# Substitutions in a minibinder against a Streptomyces recombinase domain protein

The target is a Streptomyces protein containing a resolvase/invertase-type recombinase catalytic domain, and the sequence here may be just one domain of it. The site centers on a helix presenting small and hydrophobic side chains, with charged residues and loops around it.

Target sequence: MNQTLTHSALLPPPVYRAVPWAASRTAVSRGDTGTSERRRWLRQLRETHLRQRTGALTSCPTVLVYVLVRSSEDPGGRLAVARAHALSQGLNVAHSHVDDLWRTDPDQRPILAHALAAIRRREADGLVCVSRTDISSSDELYEHTLHLLHGAAAFLSLKHAETGL

Starting minibinder, 77 residues: MKKLYFIPDDGEFDAEAALKEVREDFINDVKRYMEALEEAKKENPEEYEEVKERFRNVIRNYIEILRMLLKELRREQ

Folding the sequences together gives this model.
Amino acid sequence: MNQTLTHSALLPPPVYRAVPWAASRTAVSRGDTGTSERRRWLRQLRETHLRQRTGALTSCPTVLVYVLVRSSEDPGGRLAVARAHALSQGLNVAHSHVDDLWRTDPDQRPILAHALAAIRRREADGLVCVSRTDISSSDELYEHTLHLLHGAAAFLSLKHAETGL
Amino acid sequence: MKKLYFIPDDGEFDAEAALKEVREDFINDVKRYMEALEEAKKENPEEYEEVKERFRNVIRNYIEILRMLLKELRREQ
């Protein structure tokens, strides 16, 4: 049922890879049975929003890349993965953002606020991350962010889905 | 709002796996754009030039990304 992203008549069809990241890279080992239904619901919510927002566009979507790293981490690899994902999905990357405020909630990160403000100004149609952990491991805070994006007529695309094992 | 750890504690970034996956995506996109160029050439010369320019940009971006991943792979030695 997954559907490729649609480009305008002036652009080639988008490539959609409905493949979990390297099926062998499971993200979580703890509490996985107790949250499976919630992760599936969150994935469904995000993908529904993505289809609705990209289906309304007449041209190739423009996105911002956003990755969250610990202060001691080199962000290069995570940033490259997110950019490659956007490219493979037929999304045009306008800007890439690296945030190191990994100990704060999403609404307290100035860099994320800046990206969301650009989206509200219609400078981009969506956000691309490597996984939900770039936003929040809290289901409540993550779902809230999905609704903020959708309310701003935008979407979130992830390299690694919420349900990835 | 509570402060939470957002980055998985699952360990190191796997640059080799990422490189392999990105190369596969690059090859697939090249195939898609080659097909789109052939179709545009037959149907719409104006569209052909726009698709061609977009293809060049895609190639440039993939090469930059692959260079970043190669740098990451060497750093992990």
């Amino acid at each position: 049922m997954n559907q490729t992203l649609t480009h305008s008549a002036l652009l080639p069809p988008p490539v959609y890879r409905a493949v979990p990241w390297a099926a062998s890279r499971t993200a979580v080992s703890r509490g996985d049975t107790g949250t499976s239904e919630r992760r599936r619901w969150l994935r469904q919510l995000r993908e529904t929003h993505l289809r609705q927002r990209t289906g309304a566009l007449t041209s190739c979507p423009t996105v911002l890349v956003y990755v969250l790293v610990r202060s001691s981490e080199d962000p290069g690899g995570r940033l490259a993965v997110a950019r490659a994902h956007a490219l493979s999905q037929g999304l045009n990357v306008a800007h890439s953002h690296v945030d190191d405020l990994w100990r704060t909630d999403p609404d307290q990160r100035p860099i994320l606020a800046h990206a969301l403000a650009a989206i509200r100004r219609r400078e981009a149609d969506g956000l691309v991350c490597v996984s939900r952990t770039d936003i929040s491991s809290s289901d409540e805070l993550y779902e809230h962010t999905l609704h903020l994006l959708h309310g701003a007529a935008a979407f979130l695309s992830l390299k690694h889905a919420e349900t990835g094992l | 709002m509570k402060k939470l750890y957002f980055i998985p504690d699952d360990g190191e970034f796997d640059a080799e796996a990422a490189l392999k996956e990105v190369r596969e995506d690059f090859i697939n996109d090249v195939k898609r754009y080659m097909e789109a160029l052939e179709e545009a050439k037959k149907e719409n010369p104006e569209e052909y030039e726009e698709v061609k320019e977009r293809f060049r940009n895609v190639i440039r971006n993939y090469i930059e990304i692959l260079r970043m991943l190669l740098k990451e792979l060497r750093r992990e030695q």

All structures and binding effects here come from computation, not from measurement.

The binder has an N-terminal loop and two helices. In the starting model, its Val22, Ile65, Met68 and Leu69 cover the patch around target Ala80 and Ala84, while its Val58, Asn61 and Tyr62 gather around target Leu87. Each mutant is compared with the parent, meaning the best design at that point.

## K3L

Here's my read on K3L: the prediction points to a loss in affinity, so the parent stays. Binder Lys3 sits in the N-terminal loop without a lasting target contact, and the mutant cannot be placed reliably. Leucine may be a poor fit for an exposed position, but no lost contact explains the result.

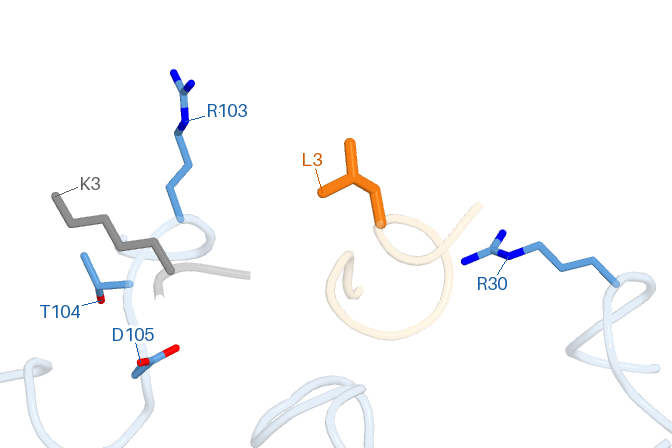
K3L overlaid on the parent's pose, with the old side chain in gray, the new one in orange, and target Arg30, Arg103, Thr104 and Asp105 in blue. Dashes in these pictures mark polar contacts in a single prediction; some don't hold up in repeat predictions, and the text doesn't count them.

## E24P

In the presence of E24P, predicted binding appears greatly diminished, and the mutant is dropped. Binder Glu24, in helix 1, has no stable partner on the target, yet with proline the complex becomes uncertain. Proline lacks the amide hydrogen needed for helical hydrogen bonding, so I suspect it distorts the helix carrying binder Val22 and Asp25.

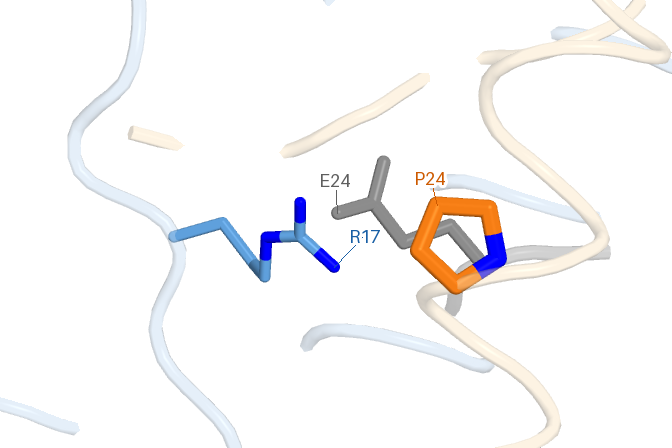
E24P overlaid on the parent's pose, with target Arg17.

## E72K

The E72K substitution sharply reduces predicted affinity and is not kept. Binder Glu72, in helix 2, rests against target Gly76 and Gly77, close to the like charge of target Asp74. On paper, lysine should turn that repulsion into attraction, but the mutant has no dependable binding mode. Glutamate may suit the start of the target helix, where backbone amides favor negative charge.

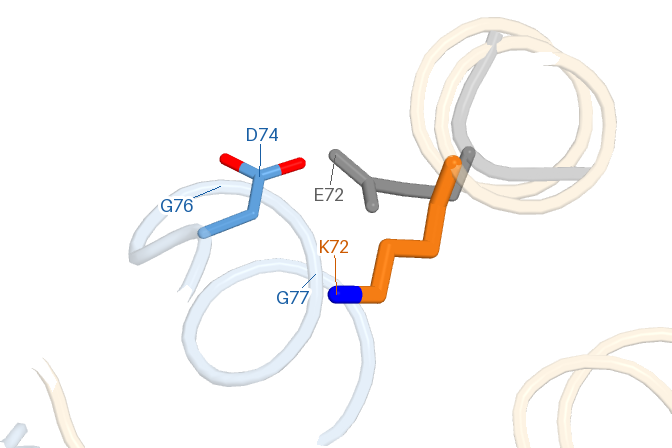
E72K with target Asp74, Gly76 and Gly77.

## V22S

My read on V22S is a large predicted loss in affinity, so valine stays. Binder Val22, in helix 1, sits against target Ala84, whereas the serine mutant finds no convincing placement. Serine is smaller and polar, so it probably gives up hydrophobic contact and puts a hydroxyl where there is little to bond with.

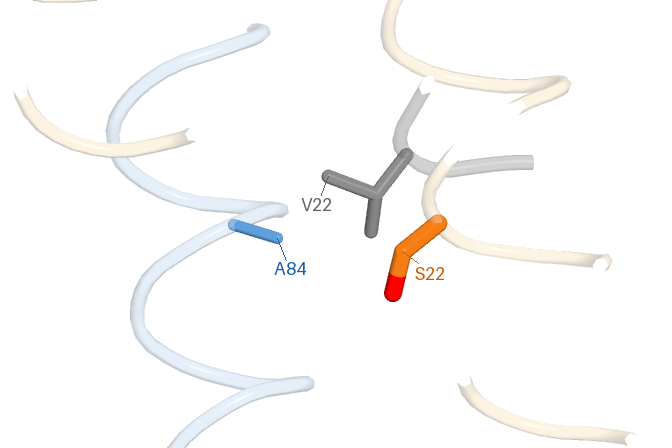
V22S with target Ala84.

## E12Q+D29E

With E12Q+D29E, modelled binding appears much weaker, and neither substitution is carried forward. In the parent, loop residue Glu12 makes no consistent target contact, and Asp29 in helix 1 only grazes target Leu87 and Ser88. The mutant's position on the target is unresolved. One change removes a charge and the other lengthens an acidic side chain, but I can't tell which does the damage.

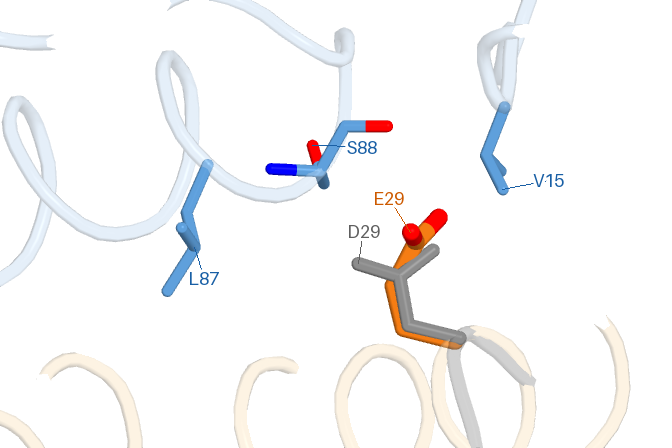
D29E, from the double mutant overlaid on the parent's pose, with target Val15, Leu87 and Ser88.

## D25E

The D25E substitution greatly reduces computed affinity, leaving the parent in place. Binder Asp25, in helix 1, lies against target Ser88, and with glutamate no clear docking emerges. Since the charge is unchanged, the likely problem is reach: an extra methylene may move the carboxylate out of a snug position.

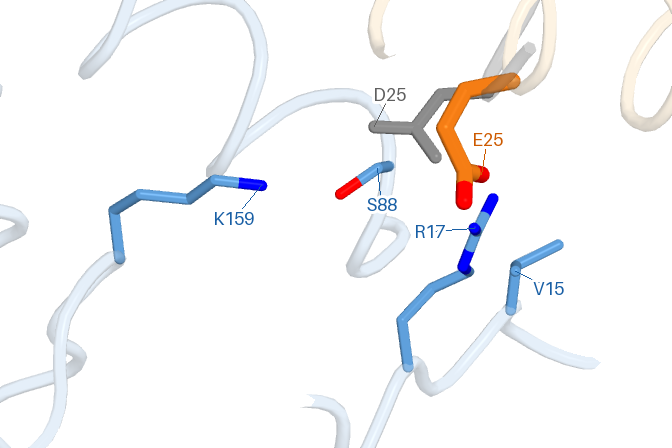
D25E overlaid on the parent's pose, with target Val15, Arg17, Ser88 and Lys159.

## R32Q+E72P

Here's my read on R32Q+E72P: a large expected loss in affinity, so both are discarded. Binder Arg32, in helix 1, brushes target Pro12, Pro13 and Pro14, while binder Glu72 meets target Gly76 and Gly77. The mutant gives no trustworthy complex to compare. Proline in helix 2 is my main suspect, though neither substitution is tested alone.

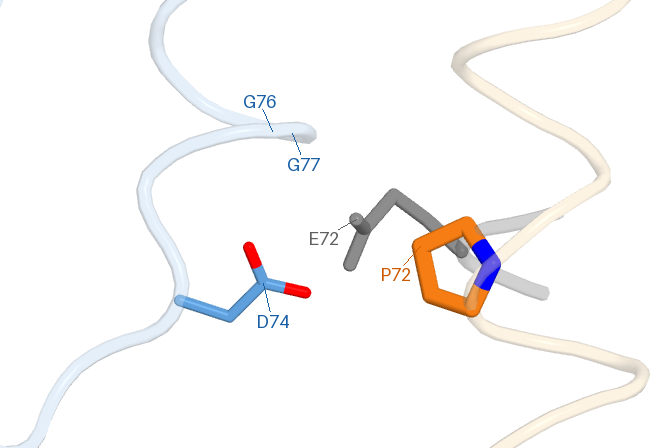
E72P, from the double mutant overlaid on the parent's pose, with target Asp74, Gly76 and Gly77.

## I7R

In the presence of I7R, predicted binding appears enhanced, and this mutant becomes the parent. Ile7, in the binder's loop, only skims target Thr133. Arginine lies against target Leu68, Arg70 and Thr133, hydrogen bonds to the Leu68 backbone and forms a salt bridge with Glu73. Its own backbone hydrogen bonds to target Arg70 and to the backbone of Trp102.

The long side chain and its polar tip seem to gain enough to offset the nearby positive charge of target Arg78. The binder also shifts: its Phe6 and Asp9 settle against target Arg103 and Arg70 respectively, while its Glu50 leaves target Leu10.

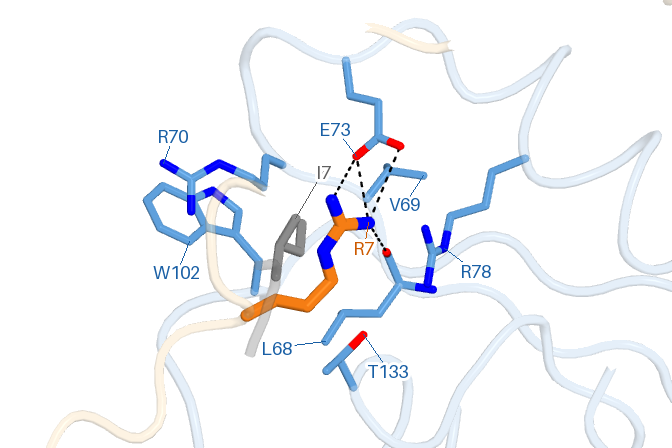
I7R with target Leu68, Val69, Arg70, Glu73, Arg78, Trp102 and Thr133.

## E21D+N61Q

The E21D+N61Q pair enhances predicted affinity, and both substitutions join I7R in the parent. In helix 1, binder Asp21 keeps the salt bridge that glutamate makes with target Lys159. In helix 2, binder Gln61 contacts target Leu87 just as asparagine does. Elsewhere, binder Arg54 loses contact with target Leu11. These contacts don't explain the gain, and neither substitution can be credited separately.

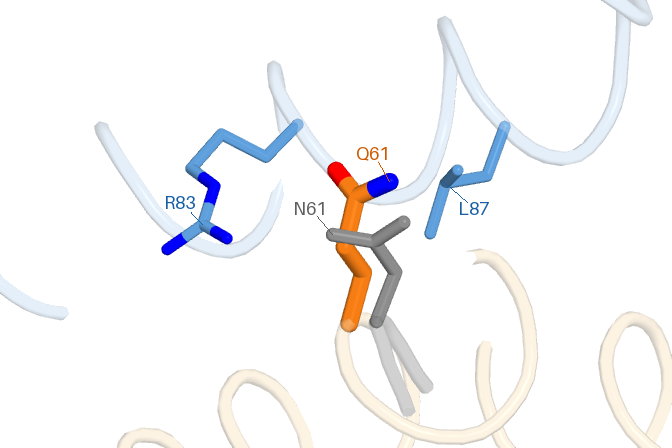
N61Q with target Arg83 and Leu87.

## L4V

My read on L4V is probably no real difference in predicted affinity, so the parent keeps leucine. Neither side chain engages the target consistently from this loop position, which fits a swap between similar hydrophobic residues having little effect.

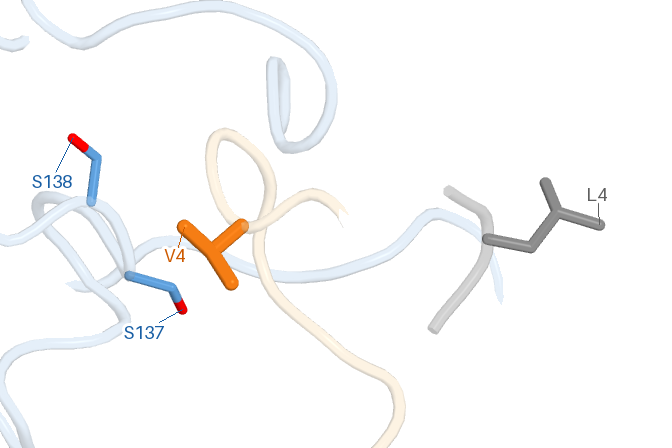
L4V with the parent overlaid on the mutant's pose, showing target Ser137 and Ser138.

## D10N

With D10N, computed binding appears diminished, and aspartate is retained. Asp10, in the binder's loop, forms a salt bridge with target Arg78, while asparagine holds no lasting contact. The two are nearly the same size, so the missing charge is the likely cause. The binder repositions, bringing its Leu4 onto target Leu165 and its Tyr5 onto target Val81 and Lys159, but that apparently doesn't compensate.

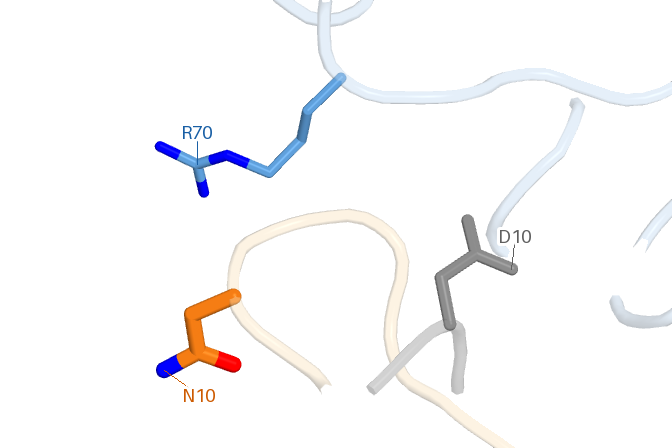
D10N with the parent overlaid on the mutant's pose, showing target Arg70.

## K3E

The K3E substitution is about neutral with respect to predicted affinity and is not adopted. Neither lysine nor glutamate has a regular target partner from this loop position. Taken with K3L, this suggests that polarity matters more here than the sign of the charge, although the two mutants have different parents.

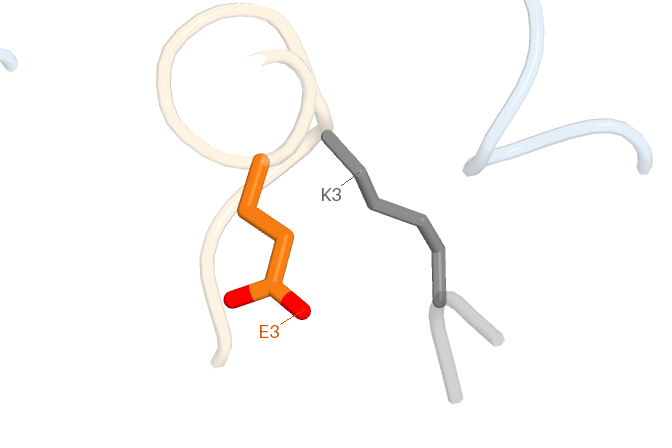
K3E with the parent overlaid on the mutant's pose and no target residue near enough to draw.

## F6L

Here's my read on F6L: a predicted loss in affinity, so phenylalanine stays. Phe6, in the binder's loop, makes glancing contact with target Arg70, Trp102, Thr133 and Ser137, whereas leucine just grazes target Glu73.

The binder moves, with its Leu4 gaining target His160 and its Tyr5 gaining target Val81 and His160. Meanwhile, binder Asp21 loses its salt bridge to target Lys159, and binder Arg75 no longer rests on target Asp74. I infer that the aromatic ring helps position the loop despite its light contacts.

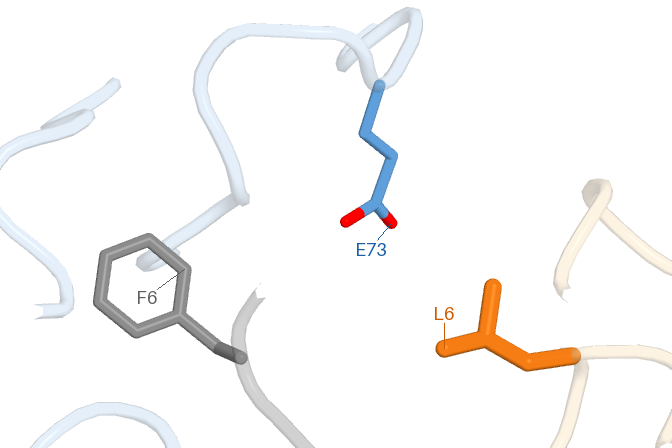
F6L with the parent overlaid on the mutant's pose, showing target Glu73.

## M68F

In the presence of M68F, modelled binding appears enhanced, and the substitution enters the parent. Both side chains reach from helix 2 to target Gly76 and Ala80. Such small residues leave a shallow surface, which a rigid, flat ring may cover better than flexible methionine.

The accompanying shift could also contribute. Binder Asp25 takes over the salt bridge to target Lys159 from Asp21, and binder Tyr62 gains a hydrogen bond to the backbone of target Ser88. Binder Glu72 and Arg75 lose their packing against target Gly77 and Asp74 respectively.

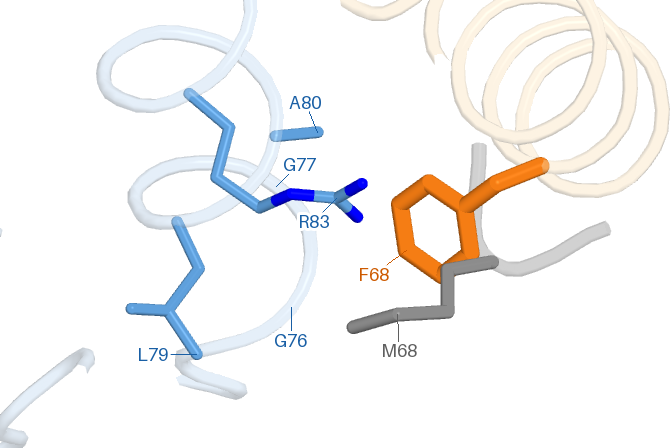
M68F with target Gly76, Gly77, Leu79, Ala80 and Arg83.

## D29T

The D29T substitution enhances predicted affinity and is kept. Like aspartate, threonine at this helix 1 position only brushes target Leu87 and Ser88, so local contacts don't account for the gain. A compact, uncharged residue may simply sit more comfortably beside the leucine.

The larger changes are in the binder's loop as the pose adjusts. Met1 meets target Thr133, Lys3 forms a salt bridge with target Glu73, and the Leu4 backbone hydrogen bonds to target Arg78. In exchange, Phe6 leaves target Trp102 and Arg103, and Arg7 loses its hydrogen bond to the backbone of target Leu68.

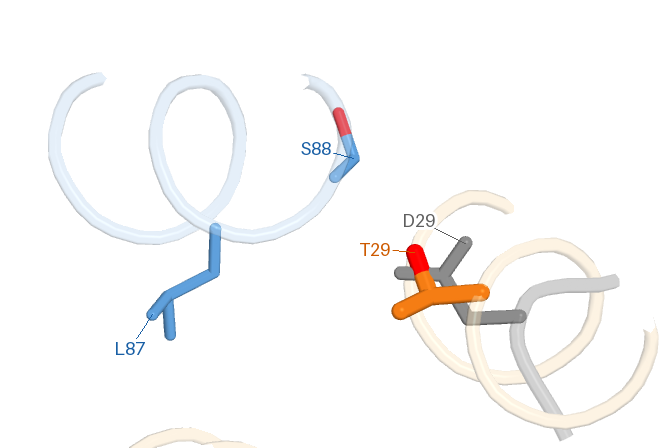
D29T with target Leu87 and Ser88.

## I7R+E21D+D29T+N61Q+M68F and what the target wants

The best design overall carries I7R+E21D+D29T+N61Q+M68F. It is predicted to bind far better than the starting design, and its interface is modelled with confidence.

Final sequence: MKKLYFRPDDGEFDAEAALKDVREDFINTVKRYMEALEEAKKENPEEYEEVKERFRNVIRQYIEILRFLLKELRREQ

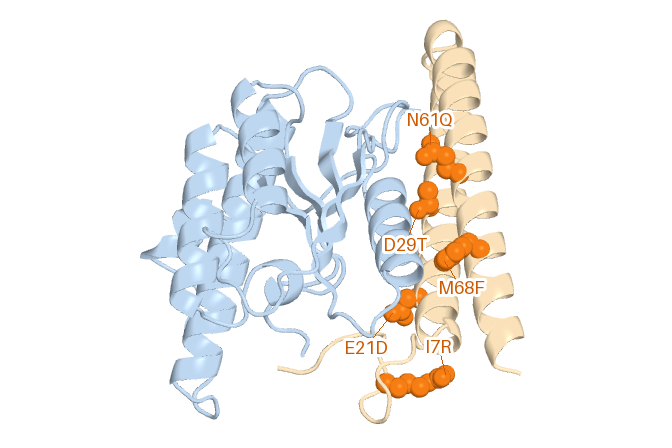
The whole final complex, with the target in pale blue, the binder in pale orange and side chains that differ from the start as orange spheres.

The predictions favor a largely hydrophobic face over the target helix. Binder Val22, Ile65 and Leu69 cover the patch around target Ala80 and Ala84, with aromatic Phe68 over target Gly76 and Ala80. Binder Val58, Gln61 and Tyr62 surround target Leu87, and the tyrosine also hydrogen bonds to the target backbone at Ala84 and Ser88.

At the rim, they favor short acidic side chains at binder positions 21 and 25 near target Lys159, though Asp21 is only tested together with Gln61. They also prefer threonine to aspartate at binder position 29, and glutamate to lysine at 72 despite nearby target Asp74.

In the binder's loop, the final model pairs Lys3 with target Glu73, sets Tyr5 against target Val81, Val130 and His160, and places Phe6 against target Glu73 and Arg78. Binder Arg7 and Asp10 are each favored when tested, but neither is among the final model's main contacts, so I'd treat the loop's exact arrangement cautiously.

The predictions argue against proline in the binder's helices, serine at 22, a longer acid at 25, charge reversal at 72, removing the charge at 10, and leucine at 3 or 6.